# A nanobody interface on an Oerskovia DUF2283 protein

The starting design is a 116-residue nanobody that lies against the strands and neighbouring loops of a DUF2283 domain-containing protein from Oerskovia. The structures are computed, and every change in binding is a model's prediction for that variant, not a measurement.

Target: MAEDRVVIKFDDEVDAAYITLQHVGEGQAVRQIVVDDGRLSGEVVLDLDRAGRLLGIELIGYRSLLEGRDA

Starting design: QLQLVESGGGLVQAGGSMRLSCAASGSIINYVLGWHRQAPGKQRELVAAIGKTRPVYDDSVKGRFTISRDNTKNTVYLQMNSLKVEDTAVYYCARIDLASGFDRYWGQGTQVTVSS

Folding the sequences together gives this model.
């Protein structure tokens, strides 16, 4: 099966990364949960479908997230 | 197709302020929004991006620029304070869908010229 389920893609133009946990068809990511914690140096968002399945994870401000708040 | 239209650019003296707006013809709610700029002879570079609530900024603009979004008006803004000649560029807004593999739409751009 050509089903590598976990892929991370980086986009330096927006300083963001996306971790794909399941293949996302157009329009399937209809819910988002924002991880709201001031200790994060960027934004982490969980993308879910209508059934509540976790499809992927958005990392916005990716370099800062990896370096932490002291960077 | 989604249209993004920037406005608010122009000529401003160094030390001045300017506010850019970007109106989208469709929803921006589940998307990352960005402002990018391209100076003559340079590659387009990120200025600021905003997810659901939290902005991120290029180091060169931190403390001077503020990105914000108004989801009810499908509009993203860039407030630029303490402008410098090196901020001179064409500014583009973008709507970016991270889940689709970073599919994005770009505006046409608006020129910002900072004179000393």
């Amino acid at each position: 099966m050509a089903e590598d389920r976990v892929v991370i893609k980086f986009d330096d133009e927006v300083d963001a990364a996306y971790i794909t946990l399941q293949h996302v068809g157009e329009g399937q990511a209809v819910r988002q949960i924002v991880v709201d914690d001031g200790r994060l140096s960027g934004e982490v968002v969980l993308d879910l479908d209508r059934a509540g399945r976790l499809l992927g994870i958005e990392l916005i401000g990716y370099r800062s997230l990896l370096e932490g708040r002291d960077a | 197709q989604l249209q993004l239209v920037e406005s608010g650019g122009g000529l401003v003296q160094a030390g001045g302020s300017m506010r850019l707006s970007c109106a989208a013809s469709g929803s921006i709610i589940n998307y990352v929004l960005g402002w990018h700029r391209q100076a003559p002879g340079k590659q387009r570079e990120l200025v600021a991006a905003i997810g659901k609530t939290r902005p991120v900024y290029d180091d060169s603009v931190k403390g001077r620029f503020t990105i914000s979004r108004d989801n009810t008006k499908n509009t993203v803004y860039l407030q630029m304070n303490s402008l410098k000649v090196e901020d001179t560029a064409v500014y583009y807004c973008a709507r970016i869908d991270l889940a689709s593999g970073f599919d994005r739409y770009w505006g046409q751009g608006t020129q910002v010229t900072v004179s000393s």

Residues are numbered sequentially along each chain, not by an antibody scheme. In the binder's CDR2, the backbone of K52, T53 and R54 hydrogen-bonds to target E43. In CDR3, L98, A99 and F102 gather around target Y18, while R104 forms salt bridges with target D11 and E13. CDR1 touches target Q32 and I60, and the framework meets target E13 and V14. Each variant is made from the best design so far, called the parent.

## CDR3 around target Y18, and CDR2 near D36

For binding to the target, L98D+A99G is predicted to be strongly detrimental. In the parent, both residues rest on target Y18, and L98 also meets target E58. The variant has no reliable pose, but removing nonpolar surface and placing a carboxylate near E58 are both plausible costs.

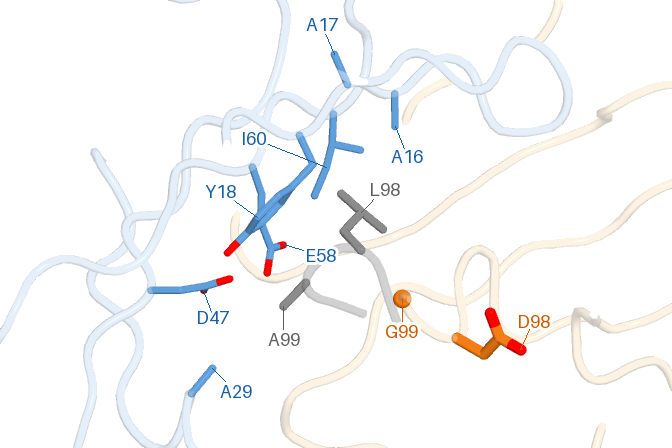
L98D+A99G is laid onto the parent's pose near target Y18, E58 and I60, with old side chains gray, new ones orange and target residues blue. Throughout, dashed lines are the polar contacts of just the one model drawn; the discussion ignores those that don't recur across predictions.

Once A99D+R104W is made, the binder is expected to grip far more loosely than the parent. Tryptophan cannot replace the salt bridges from R104 to target D11 and E13, and aspartate brings a charge to the contact with target Y18. The model cannot place this variant with confidence, and either mutation could be responsible.

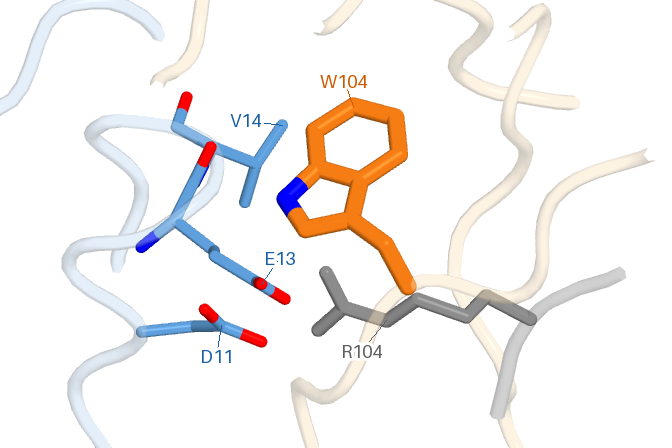
R104W is laid onto the parent's pose beside target D11, E13 and V14.

T53K+N98's counterpart in the sequence change, written T53K+L98N, renders the binder much more potent in predicted binding. K53 gives up threonine's side-chain hydrogen bond to target E43, keeps the backbone one, and gains a salt bridge with target D36. N98 leaves target Y18 and hydrogen-bonds to E58. Both suit an acidic surface, though their contributions cannot be separated. This variant becomes the parent.

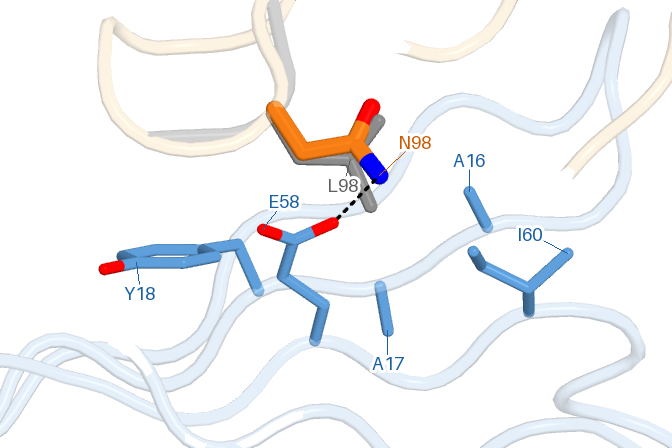
L98N is shown with target A16, Y18, E58 and I60.

In terms of predicted binding, I29H+F102I is a large step backward. The parent's I29 only grazes target Q32, whereas F102 lies across target K9 to D11 and A16 to Y18. Losing that broad aromatic contact seems the likelier cause, although the variant has no dependable pose to confirm it.

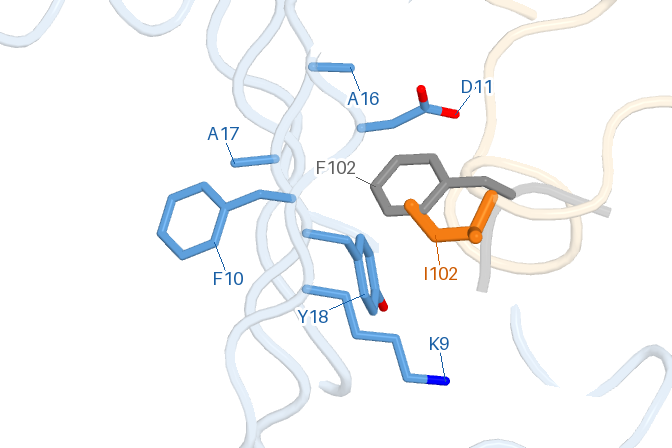
F102I is shown against target K9 to D11 and A16 to Y18.

A99G yields a binder that is modelled to grip far less firmly than the parent. Without alanine's methyl group, the contact with target Y18 all but disappears. Glycine may also make the loop more flexible, raising the cost of holding its bound shape.

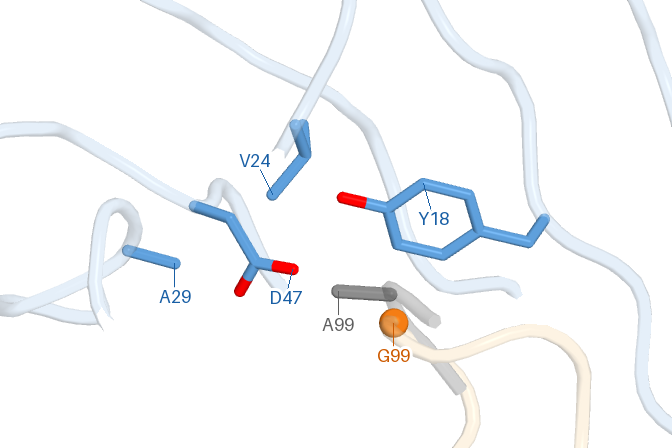
A99G is shown with target Y18, V24, A29 and D47.

## CDR2 and its neighbours along target E43

The next variant, K52R+R54Y, is predicted to bind about as tightly as the parent. R52 keeps the hydrogen bond to target Q32 and adds a salt bridge with E58, while Y54 extends its packing to target S41 and I60. The added contacts bring no clear advantage, and the parent stays.

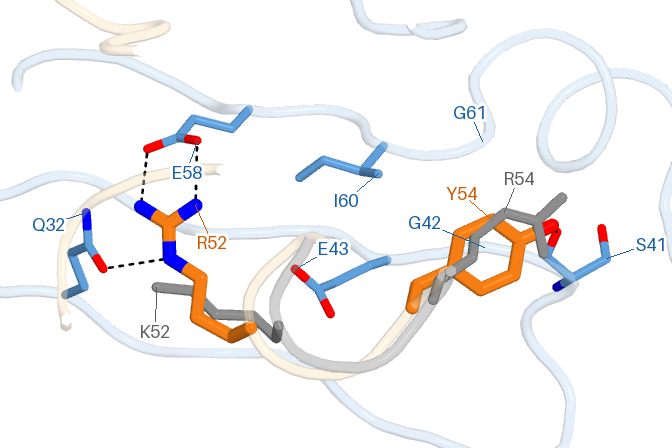
K52R+R54Y is shown with target Q32, S41, E43, E58 and I60.

V56K is beneficial for predicted binding. Valine scarcely reaches target V14, but lysine lies along V14 and D15 and hydrogen-bonds to the backbone of E13. Its length and positive charge probably both suit this acidic stretch of the target. K56 is carried forward.

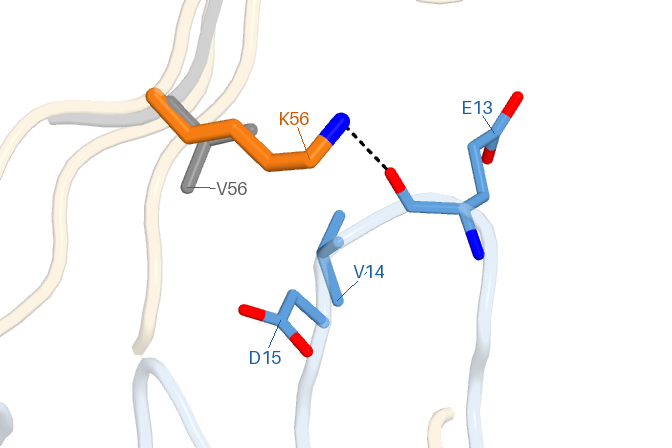
V56K is shown beside target E13, V14 and D15.

With N30G+G51S in place, the binder is expected to hold the target much more loosely. G30 keeps the backbone hydrogen bond to target Q32 but loses the packing against it. S51 gains a hydrogen bond to target E43, yet binder V32 parts from target I60, and binder L46 and A49 from target V14. This suggests that the pair changes how the nanobody is seated.

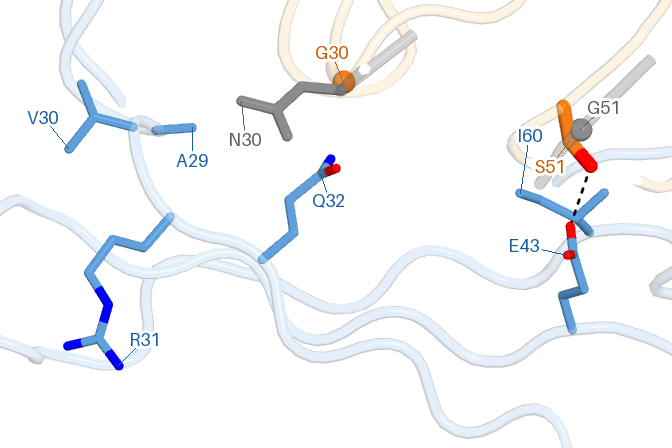
N30G+G51S is shown with target Q32, E43 and I60.

K53V+N98Y makes the binder far less potent in computed binding. V53 touches target D36 but offers it no opposite charge. Y98 hydrogen-bonds to target D11 and spreads over A16, Y18, E58 and I60, while contacts with target V14 and V45 are lost elsewhere. The missing charge or the bulky ring may outweigh the local gains.

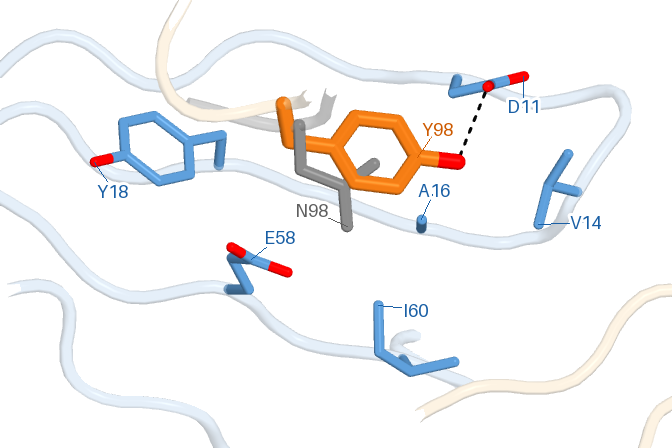
N98Y is shown among target D11, A16, Y18, E58 and I60.

For modelled binding, K52Y is a major setback. K52 hydrogen-bonds to target Q32 and runs along V34, E43 and V45; tyrosine keeps only the V34 contact and the backbone bond to E43. Since arginine is tolerated here alongside R54Y, the site appears to prefer a flexible, positive side chain.

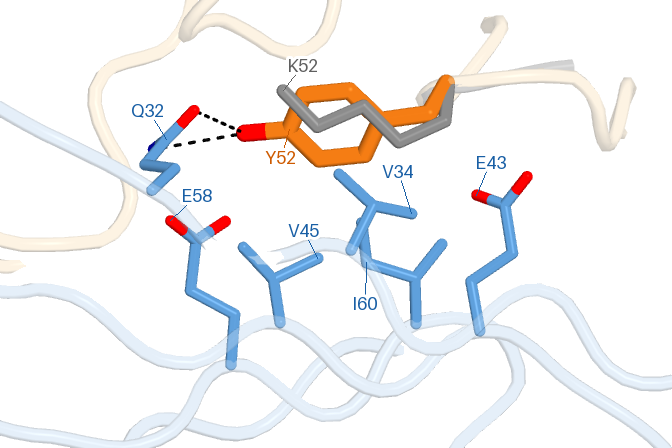
K52Y is shown with target Q32, V34, E43 and V45.

## The CDR3 tip and its flank

A99D+R104N gives a binder predicted to grip much less firmly than the parent. No trustworthy pose emerges. As with A99D+R104W, a carboxylate replaces the methyl against target Y18, and the charge that pairs with target D11 and E13 is removed. The role of R104 remains entangled with that of position 99.

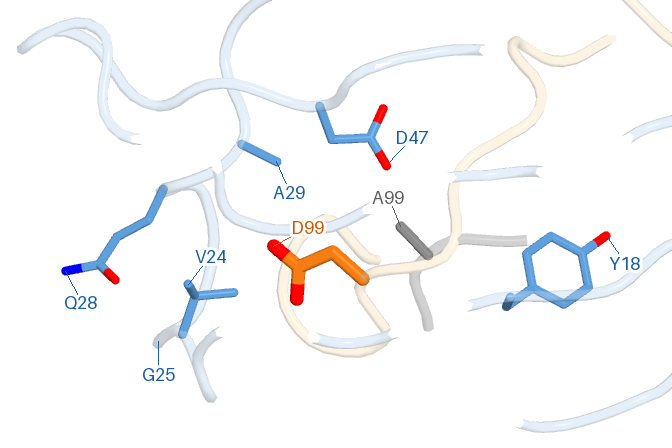
A99D is shown with target Y18, V24, A29 and D47.

The variant N98L+S100L is a tighter predicted binder than the parent. Leucine at 98 trades the hydrogen bond to target E58 for packing against Y18, E58 and I60. Where S100 has no stable contact, L100 reaches the target loop at V24, G25 and E26. Greater burial of nonpolar surface plausibly explains the gain, and both mutations pass into the new parent.

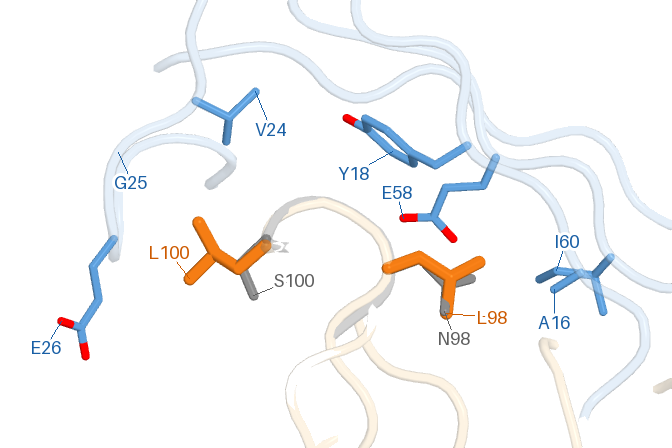
N98L+S100L is shown with target Y18, V24 to E26, E58 and I60.

## The CDR2 turn

K53R is neutral for predicted binding. Arginine keeps the backbone bond to target E43 and forms a salt bridge with target D36, which K53 no longer shows in this parent. That bridge comes and goes between models, so it may add little on its own. K53 stays.

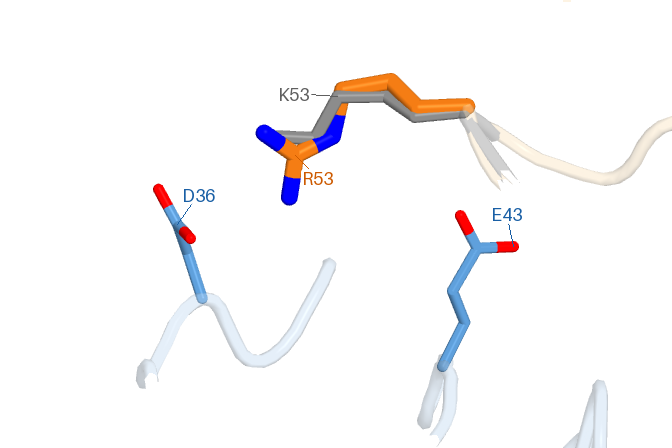
K53R is shown with target D36 and E43.

Once R54G is made, the computed grip is far looser. The backbone bond to target E43 survives, but arginine's packing against G42, E43 and G61 is gone, as is its hydrogen bond to target S64. Binder L46 and K56 also lose their bonds to target E13. Given the tolerance of tyrosine in K52R+R54Y, bulk may matter more here than charge.

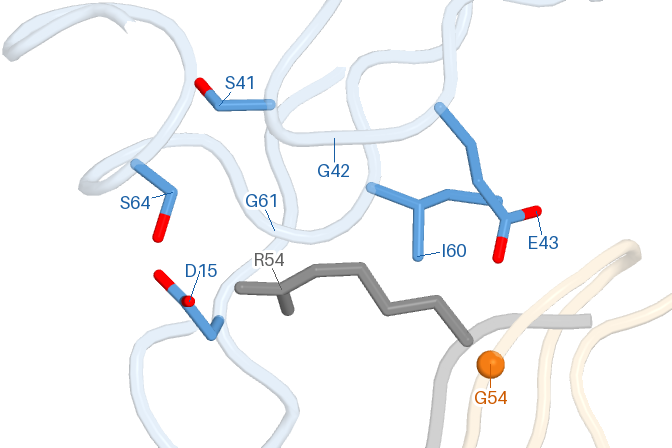
R54G is shown with target G42, E43, G61 and S64.

## CDR1 and CDR3 on the target strands

N30Y+F102I renders the binder less potent in predicted binding. Y30 retains the contacts with target Q32, adds packing against target V30 and hydrogen-bonds to its backbone. I102, however, makes no lasting contact where phenylalanine spans two strands. Both variants containing F102I fare worse, which points to the ring without isolating it.

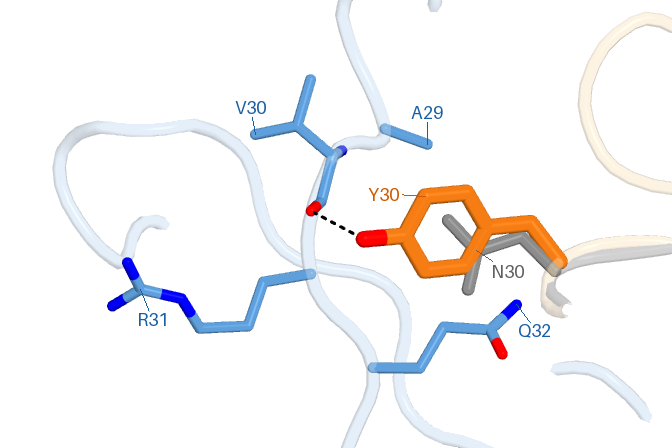
N30Y is shown beside target A29, V30, R31 and Q32.

In terms of modelled binding, V32G is neither a gain nor a loss. The contact with target I60 disappears and binder L98 leaves target Y18, while binder F102 picks up target V14. Valine's contact seems dispensable, perhaps because L98 also covers I60. The parent is unchanged.

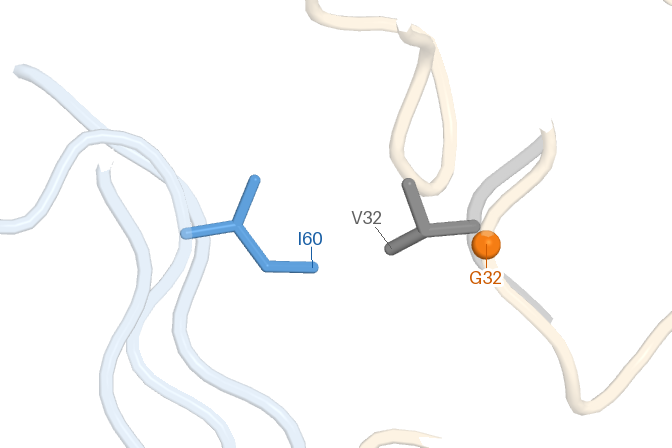
V32G is shown next to target I60.

## Position 56 and the target's E13 loop

K56H+A99I yields a binder expected to grip far less firmly than the parent. H56 hydrogen-bonds to target D15 but gives up lysine's contacts with E13 and V14. I99 keeps target Y18 and reaches V24 and D47, while binder N30 loses hold of target Q32. The shorter reach at 56 or crowding at 99 could each contribute.

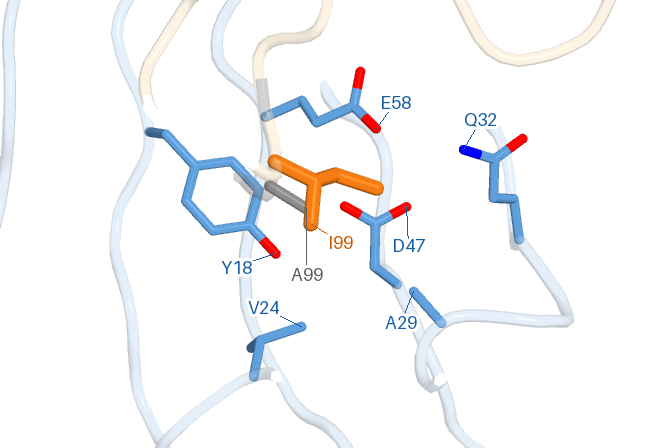
A99I is shown with target Y18, V24, Q32 and D47.

The reversion K56V gives a much looser predicted binder than the parent. Valine rests against target D15, I60 and G61, but its side chain cannot hydrogen-bond to the backbone of E13. Binder L46 also loses its bond to that residue. Together with V56K, this suggests that nonpolar packing is a poor substitute for lysine's polar reach.

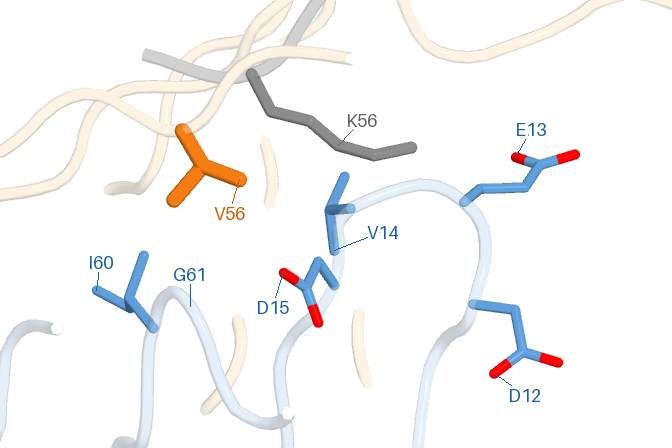
K56V is shown with target E13, V14, D15, I60 and G61.

## The whole interface

The best design in the series is the parent produced by N98L+S100L. It differs from the start by T53K+V56K+S100L, with position 98 back at leucine. Its modelled interface is confident, and its predicted binding is far better than that of the start.

Final design: QLQLVESGGGLVQAGGSMRLSCAASGSIINYVLGWHRQAPGKQRELVAAIGKKRPKYDDSVKGRFTISRDNTKNTVYLQMNSLKVEDTAVYYCARIDLALGFDRYWGQGTQVTVSS

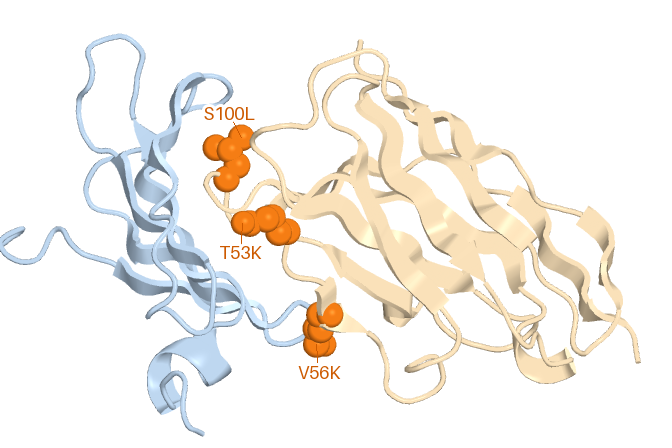
The final complex shows the target in pale blue and the binder in pale orange, with the side chains from T53K+V56K+S100L as orange spheres.

The predictions favor a binder that combines nonpolar packing around target Y18 with long, positive side chains facing the surrounding acidic residues. In CDR3, that means a small alanine at 99 and, on the evidence of paired mutations, leucines at 98 and 100, phenylalanine at 102 and arginine at 104. In CDR2, they favor backbone hydrogen bonds to target E43, lysine or possibly arginine at 52, either of those at 53, a large side chain at 54, and lysine at 56 reaching the target's E13 loop.

They disfavor glycine at binder positions 54 and 99, tyrosine at 52 and valine at 56. Variants with aspartate at 98 or 99 also fare poorly, whereas position 32 can spare its side chain. Extra contacts at one position are no assurance of tighter predicted binding, especially when contacts elsewhere are lost.